Biochemist: A glutamate wedged between a lysine and a run of hydrophobic residues marks this site on archaeal ribonuclease P protein component 1. The target sequence is MITADNIVSHEFIGLHTEIIQSTNPQVVGLNGRIINETKSMFSINTEKGVKSIAKSTNSWKFSIGGKEIVIAGSKITKRPFDRIGGKA

The starting nanobody is QVQLVESGGGLVQAGGSLRLSCAASGSDISTANIGWYRQAPGKQRELVAAITGLGIRHYADSVKGRFTISRGNAKNTVYLQMNSLSVEDTAVYYCAAQDLDPGIMIRSAEDMNYWGQGTQVTVSS

Co-folded model of the target and the binder:
């Protein structure tokens, strides 16, 4: 079960997301399915093509477990291996 | 115990403006996720605007561009500026707080930890 307590440990590949706030206003509203993740970036499959977007400069909306969750990108900037494994 | 008190509601003509305040006592809400919800007669309570503990703001589509949520850091208070009001904005408005990591907000009303008593906003045509 995905909860607020464990969301930052969740694997994000395969999830749909939307940018709801950004330091770059032009990317607000960008949405799609995450197809790859690195320490600092999401690769997002959008209707206009695949975009590589920095995590930390954006706030991300997810629909997980039937709930809408907003996450500051600074909370998910660890490498997927380190984040999912619970390492600092 | 945390107590949230809304104020600033009242009667206003369509096209007018109101500013709602949510003041907290009993605990500091400066880093809490805060949401404004409203409930019109016969309808379910709906999220209007929210601000996370890190200052990230988000709005319902129906109020986007007309309403602004802000935080009064020194006053333990959150505000909702409501402009270009219409009769469809008539509702009881509630302030709610969520006790989570400041960078993570769950937007459902069921996940709010504290609620105010509500303030009536009535928009006349």
């Amino acid at each position: 079960m995905i909860t607020a307590d464990n969301i930052v440990s969740h694997e994000f590949i395969g999830l749909h997301t939307e940018i709801i706030q950004s330091t770059n206003p032009q990317v607000v509203g960008l949405n799609g399915r995450i197809i790859n993740e690195t320490k600092s970036m999401f690769s997002i499959n959008t209707e206009k093509g695949v975009k590589s977007i920095a995590k930390s400069t954006n706030s991300w909306k997810f629909s997980i477990g039937g709930k809408e969750i907003v996450i500051a990108g600074s909370k998910i900037t660890k490498r997927p291996f380190d984040r999912i494994g619970g390492k600092a | 115990q945390v107590q949230l008190v809304e104020s600033g509601g009242g009667l206003v003509q369509a096209g007018g403006s109101l500013r709602l305040s949510c003041a907290a006592s009993g605990s500091d809400i400066s880093t809490a996720n805060i949401g404004w919800y409203r409930q019109a007669p016969g309808k379910q309570r709906e999220l209007v605007a929210a601000i996370t503990g890190l200052g990230i703001r988000h709005y319902a589509d129906s109020v986007k561009g007309r309403f602004t949520i802000s935080r009064g850091n020194a006053k333990n208070t959150v505000y909702l500026q409501m402009n270009s009001l219409s009769v469809e904005d008539t509702a009881v408005y509630y302030c709610a707080a969520q006790d989570l990591d400041p960078g993570i907000m769950i937007r459902s009303a069921e996940d709010m930890n504290y609620w105010g008593q509500g303030t009536q906003v009535t928009v006349s045509s």

With both chains numbered sequentially, rather than by an antibody scheme, how do they meet?

Structural biologist: The binder's CDR3 pairs backbone to backbone with target Glu68, Val70 and Ala72, while CDR2 lies against target Ile20, Gln21 and Ser59. All structures and outcomes here are computed, and none rests on an experiment. Each mutant is compared with the reference, the best design so far.

Biochemist: What do Ile104Arg and Asp111Leu do in CDR3?

Structural biologist: Ile104 grazes a hydrophobic target patch around Ile7, Val8 and Ile71, and Asp111 forms a salt bridge with target Lys67. Predicted affinity falls sharply, and no reliable binding mode emerges. Either a charge in that patch or the missing bridge could be responsible.

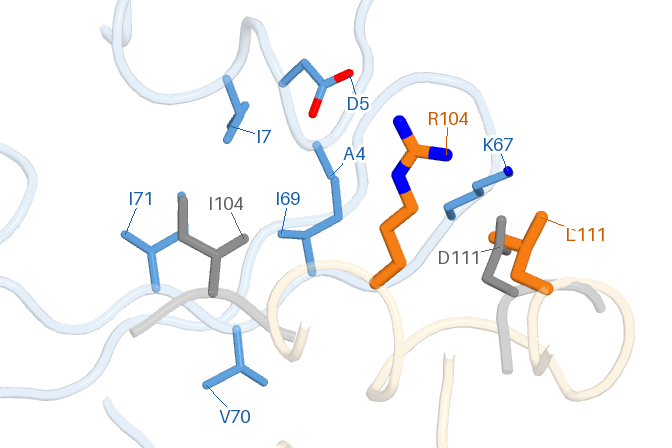
Ile104Arg and Asp111Leu are overlaid on the earlier pose, with old side chains gray, new ones orange, and target residues including Ile7, Lys67 and Ile71 blue. These views use one predicted model apiece and draw its polar contacts as dashes; the description keeps to bonds found in a majority of the models.

Biochemist: And Leu54Val with Asp111Gln?

Structural biologist: Leu54, in CDR2, skims target Ala72 and Lys75, while Asp111 pairs with target Lys67. The predicted effect is negative, and the binder's placement becomes uncertain. Neutral glutamine cannot keep the salt bridge, a plausible cause, though valine may contribute.

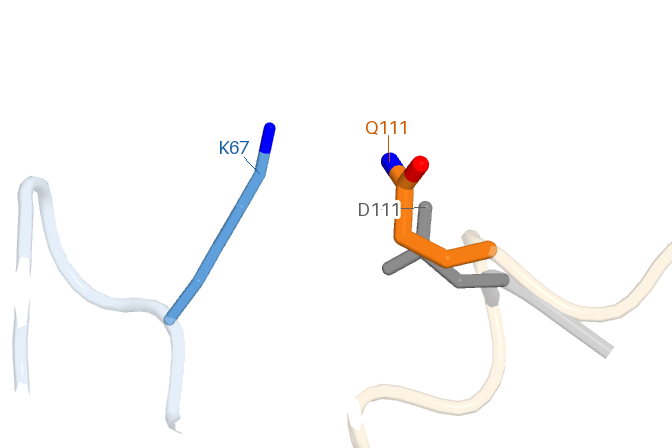
Asp111Gln is shown with target Lys67.

Biochemist: What about Arg57Ser with Ile106Asp?

Structural biologist: Arg57, in CDR2, hydrogen-bonds through its backbone to target Gln21, and Ile106, in CDR3, rests against target Ala4 and Lys67. Predicted affinity falls. There is no trustworthy complex to inspect, but aspartate may be costly where a hydrocarbon nestles.

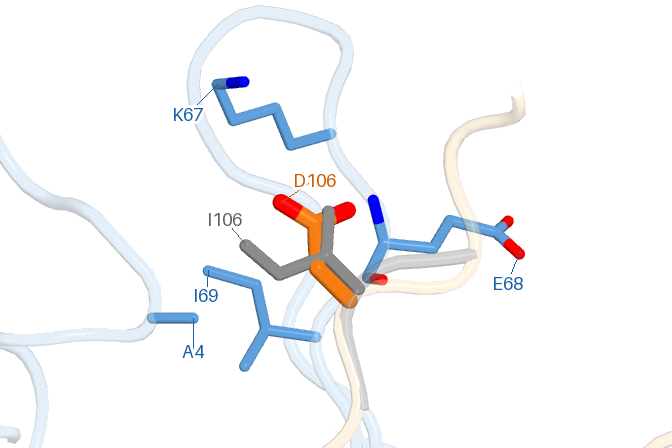
Ile106Asp appears with target Ala4, Lys67, Glu68 and Ile69.

Biochemist: How does Ile104Trp fare alone?

Structural biologist: The isoleucine lightly brushes the target patch around Ile7. The predicted effect is strongly negative, with no dependable pose. Tryptophan is also hydrophobic, so its bulk is the likely problem.

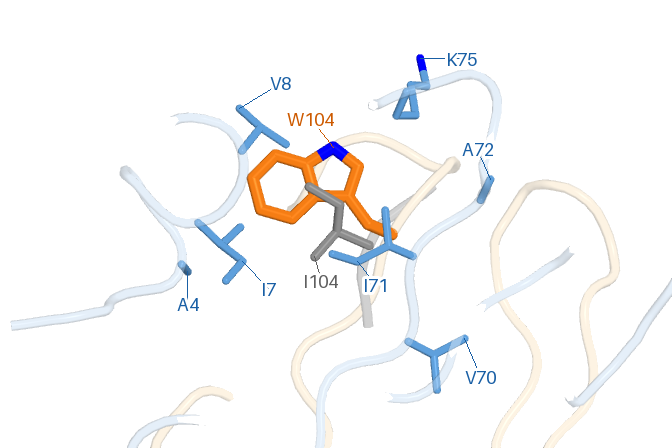
Ile104Trp is drawn among target Ile7, Val8, Ile71 and Lys75.

Biochemist: What happens with Arg57Ile and His58Met?

Structural biologist: Arg57 has its backbone bond to target Gln21, and His58 leans on target Ile20 and Val70. Predicted affinity rises, making this the reference. Ile57 keeps the bond and Met58 touches Val70. Binder Gly55 gains a backbone bond to Gln21, and binder Ile56 reaches Ile20 and Val70. Binder Arg107 leaves Val70 but also escapes the like charge of target Lys61. CDR2 seems to settle better, though neither substitution can be credited alone.

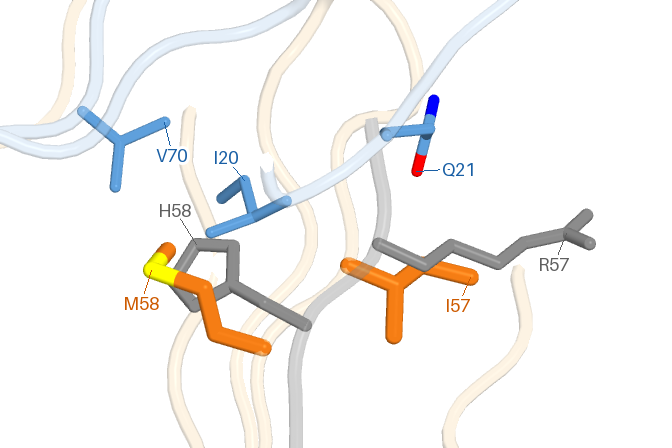
Arg57Ile and His58Met appear with target Ile20, Gln21 and Val70.

Biochemist: And Ile56Thr, next door?

Structural biologist: Ile56 contacts target Ile20, Ser59, Val70 and Ala72. The predicted effect is positive, and threonine joins the reference. It trades Ala72 for target Gln21 and adds a hydrogen bond to Ser59. A small side chain with a hydroxyl probably suits this partly polar spot.

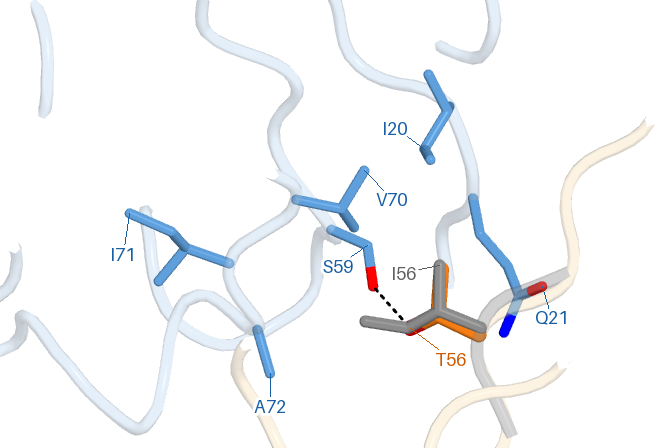
Ile56Thr is shown among target Ile20, Gln21, Ser59 and Val70.

Biochemist: What comes of Ile57Leu with Arg107Tyr?

Structural biologist: Ile57 bonds through its backbone to target Gln21. Arg107 lies against target Glu68, with both a backbone hydrogen bond and a salt bridge. Predicted affinity rises, so both substitutions are carried forward. The backbone bonds persist, and Tyr107 covers Glu68 and target Val70, which binder Met58 releases. The ring's packing may outweigh the lost salt bridge, but leucine's share is unknown.

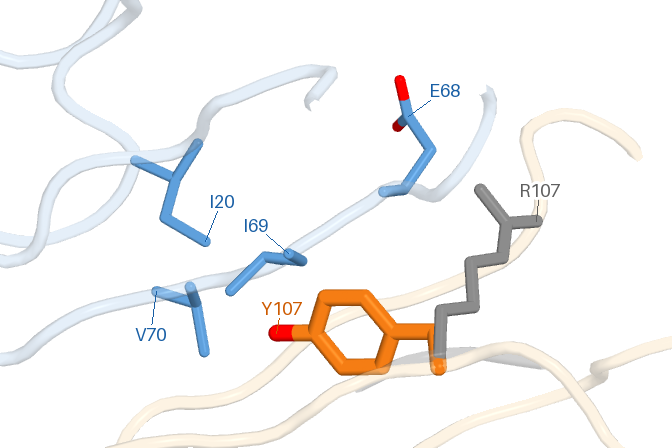
Arg107Tyr is drawn with target Ile20, Glu68, Ile69 and Val70.

Biochemist: How about Asp101Ile with Ile106Phe?

Structural biologist: Asp101, in CDR3, forms a salt bridge with target Lys75, and Ile106 now sits against target Ile7, Lys67 and Ile69. Here predicted affinity falls. Ile101 touches Lys75 without pairing charges, while Phe106 exchanges Ile7 for target Thr3 and Ala4. Either loss could matter, despite binder Met58 gaining target Ile20 and Val70.

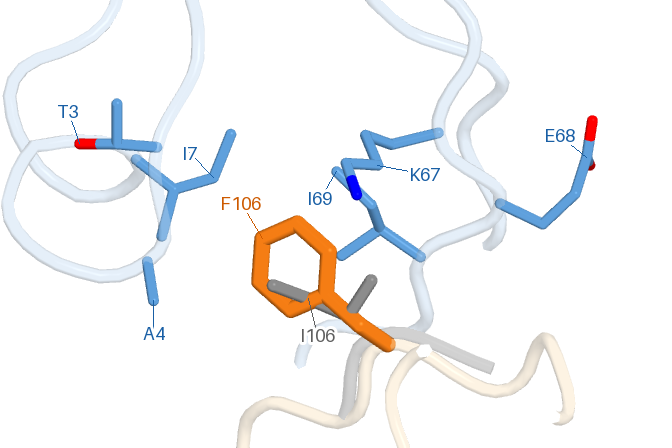
Ile106Phe appears among target Thr3, Ala4, Ile7 and Lys67.

Biochemist: And Gly103Arg with Ser108Arg?

Structural biologist: Gly103 pairs with the backbone of target Ala72, and Ser108 just reaches target Lys67. There is a large negative predicted effect. The backbone bond survives, but Arg103 lies near target Lys75 and Arg108 near Lys67, suggesting charge repulsion. Binder Asp101 also stops packing against Lys75.

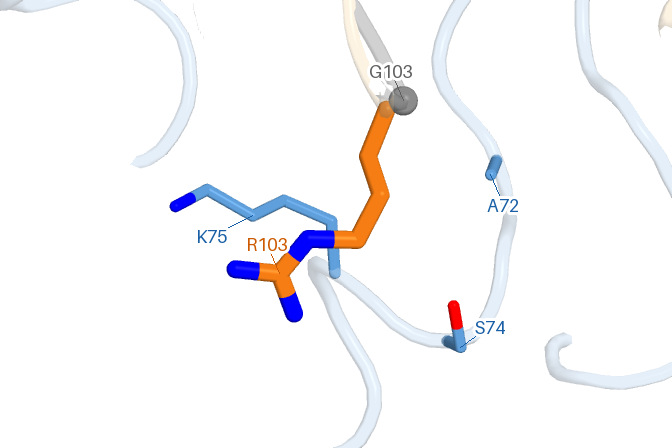
Gly103Arg is shown with target Ala72, Ser74 and Lys75.

Biochemist: What do Ile104Val and Tyr107Gly give?

Structural biologist: In the reference, Ile104 presses on target Ile7 and Lys75, and Tyr107 on target Glu68 and Val70. Predicted affinity falls steeply. Valine makes only glancing contact, and glycine retains just the backbone bond. Lost packing probably explains it, at either position or both.

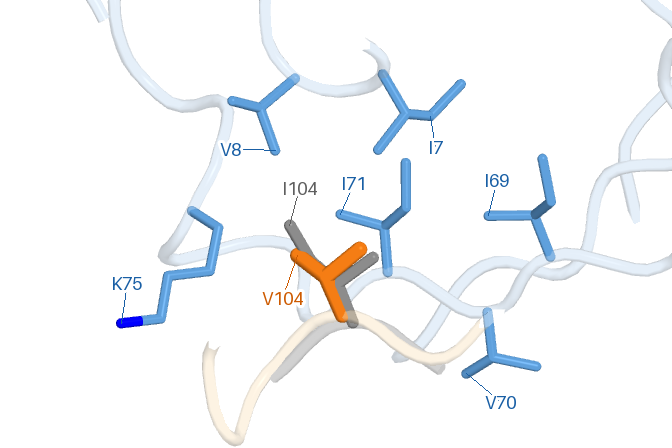
Ile104Val is drawn among target Ile7, Val8, Ile71 and Lys75.

Biochemist: And Asp101Ser with Tyr107Asn?

Structural biologist: Asp101 pairs with target Lys75, while Tyr107 spans target Glu68 and Val70. The predicted effect is heavily negative. Ser101 hydrogen-bonds to Lys75, and Asn107 adds a hydrogen bond to Glu68 but misses Val70. These bonds apparently cannot replace the salt bridge and the ring together.

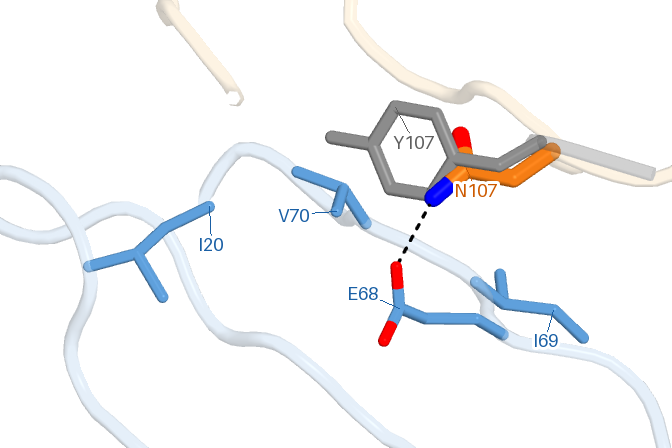
Tyr107Asn appears with target Ile20, Glu68, Ile69 and Val70.

Biochemist: In CDR2, what about Thr56Tyr with Leu57Asn?

Structural biologist: Thr56 hydrogen-bonds to target Ser59, and the Leu57 backbone to target Gln21. Predicted affinity falls a long way. Tyr56 touches target Ile20, Gln21 and Val70 but loses Ser59, Asn57 has no lasting contact, and binder Gly55 loses its bond to Gln21. The large ring may displace the loop, though asparagine could also unsettle it.

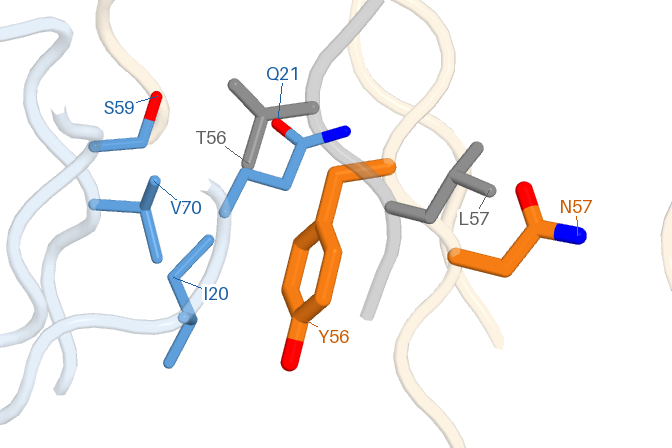
Thr56Tyr and Leu57Asn are shown with target Ile20, Gln21, Ser59 and Val70.

Biochemist: How do Met105Trp and Ile106Arg fare?

Structural biologist: Met105 pairs with the backbone of target Val70, and Ile106 meets target Ile7, Lys67 and Ile69. This mutant's predicted effect is strongly negative, and it cannot be placed with confidence. Extra bulk might disrupt the pairing, or Lys67 might repel the arginine.

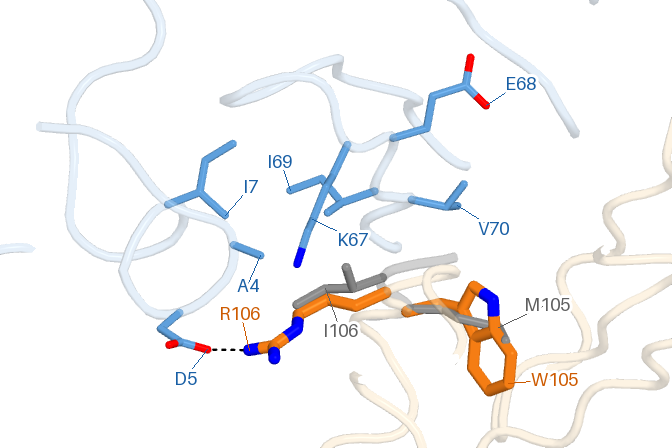
Met105Trp and Ile106Arg appear among target Ile7, Lys67, Ile69 and Val70.

Biochemist: And Thr52Asn with Tyr107Phe?

Structural biologist: Thr52, in CDR2, hardly reaches target Val70, while Tyr107 covers both it and target Glu68. Predicted affinity falls sharply. Asn52 stays marginal, and Phe107 keeps the tyrosine's contacts and adds target Ile69, so local contacts do not explain this. Elsewhere, binder Gly55, Ile104 and Ile106 lose their hold on target Gln21, Lys75 and Ile7 respectively, perhaps reflecting a wider shift.

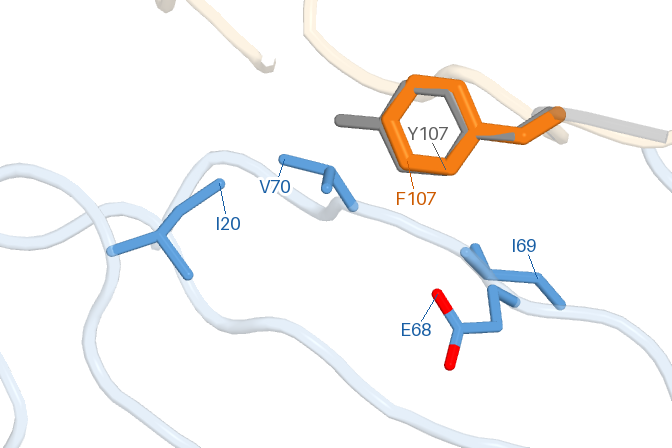
Tyr107Phe is drawn with target Ile20, Glu68, Ile69 and Val70.

Biochemist: What does Glu110Trp do?

Structural biologist: Glu110, in CDR3, only grazes target Lys67. Predicted affinity is essentially unchanged, and the reference stays. Tryptophan finds no consistent partner, suggesting a peripheral position.

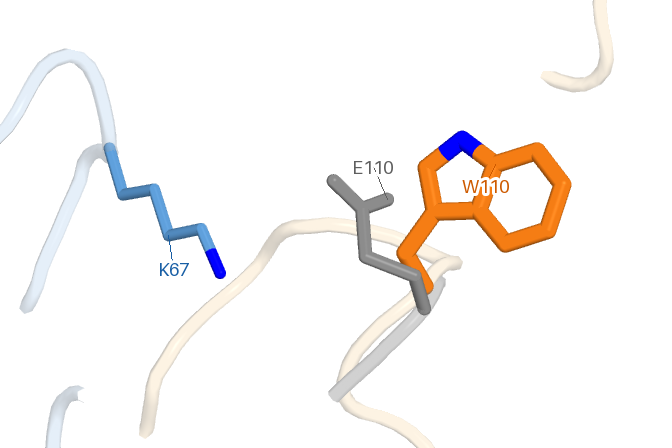
Glu110Trp is shown with target Lys67.

Biochemist: What about Thr56Leu?

Structural biologist: Thr56 touches target Ile20 and Gln21 and hydrogen-bonds to target Ser59. The predicted effect is negative. Leucine keeps those neighbours and adds target Val70, but the Ser59 bond disappears, as do the backbone bonds from binder Gly55 and Leu57 to Gln21. Threonine's hydroxyl and small size likely help seat the loop.

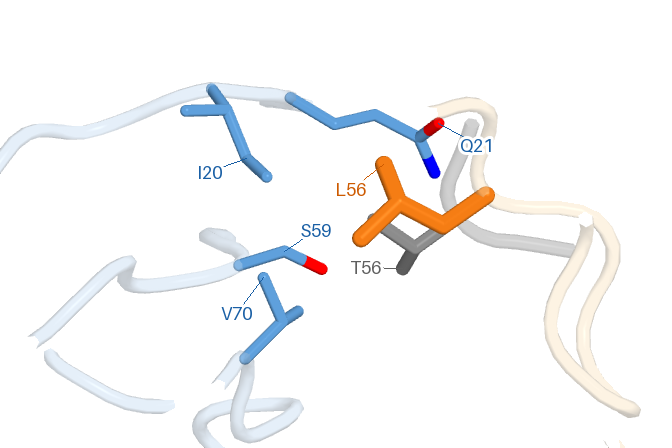
Thr56Leu appears among target Ile20, Gln21, Ser59 and Val70.

Biochemist: And Met58Tyr?

Structural biologist: Met58 now only skims target Ile20, Lys61 and Glu68. The predicted effect is about neutral, so methionine remains. Tyrosine makes no sustained contact, implying that this side chain contributes little here.

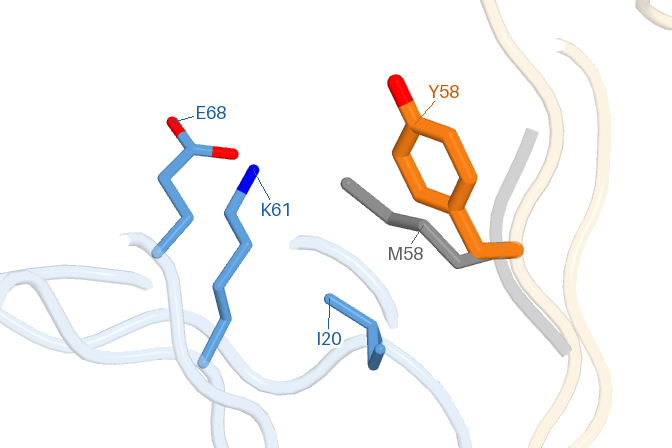
Met58Tyr is drawn with target Ile20, Lys61 and Glu68.

Biochemist: Which design is best overall?

Structural biologist: The one carrying Ile56Thr, Arg57Leu, His58Met and Arg107Tyr. Its interface is confidently modelled, and its predicted affinity is far above the starting design's. Its sequence is QVQLVESGGGLVQAGGSLRLSCAASGSDISTANIGWYRQAPGKQRELVAAITGLGTLMYADSVKGRFTISRGNAKNTVYLQMNSLSVEDTAVYYCAAQDLDPGIMIYSAEDMNYWGQGTQVTVSS

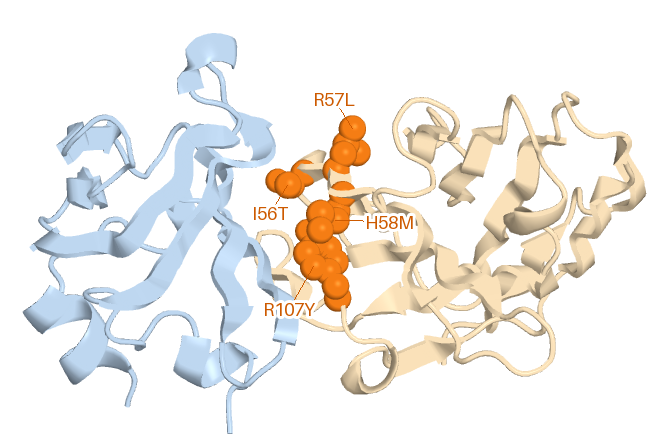
The whole final complex shows the target in pale blue, the binder in pale orange, and side chains that differ from the start as orange spheres.

Biochemist: So what does this target want from a binder?

Structural biologist: The predictions favor a CDR3 whose backbone at 103, 105 and 107 pairs with the target strand, flanked by binder Asp101 and Asp111 meeting target Lys75 and Lys67. They favor isoleucines at binder 104 and 106 against target Ile7, and tyrosine at 107 across target Glu68 and Val70, although most of that evidence comes from paired substitutions. In CDR2, the clearest preference is threonine at 56, bonded to target Ser59. An aliphatic residue at 57 also seems to suit, with the backbone at 55 and 57 holding target Gln21. Binder positions 58 and 110 look tolerant. The predictions argue against bulk at 56 or 104, charge at 104 or 106, removing the aspartates or the tyrosine, and placing arginines beside the target's lysines.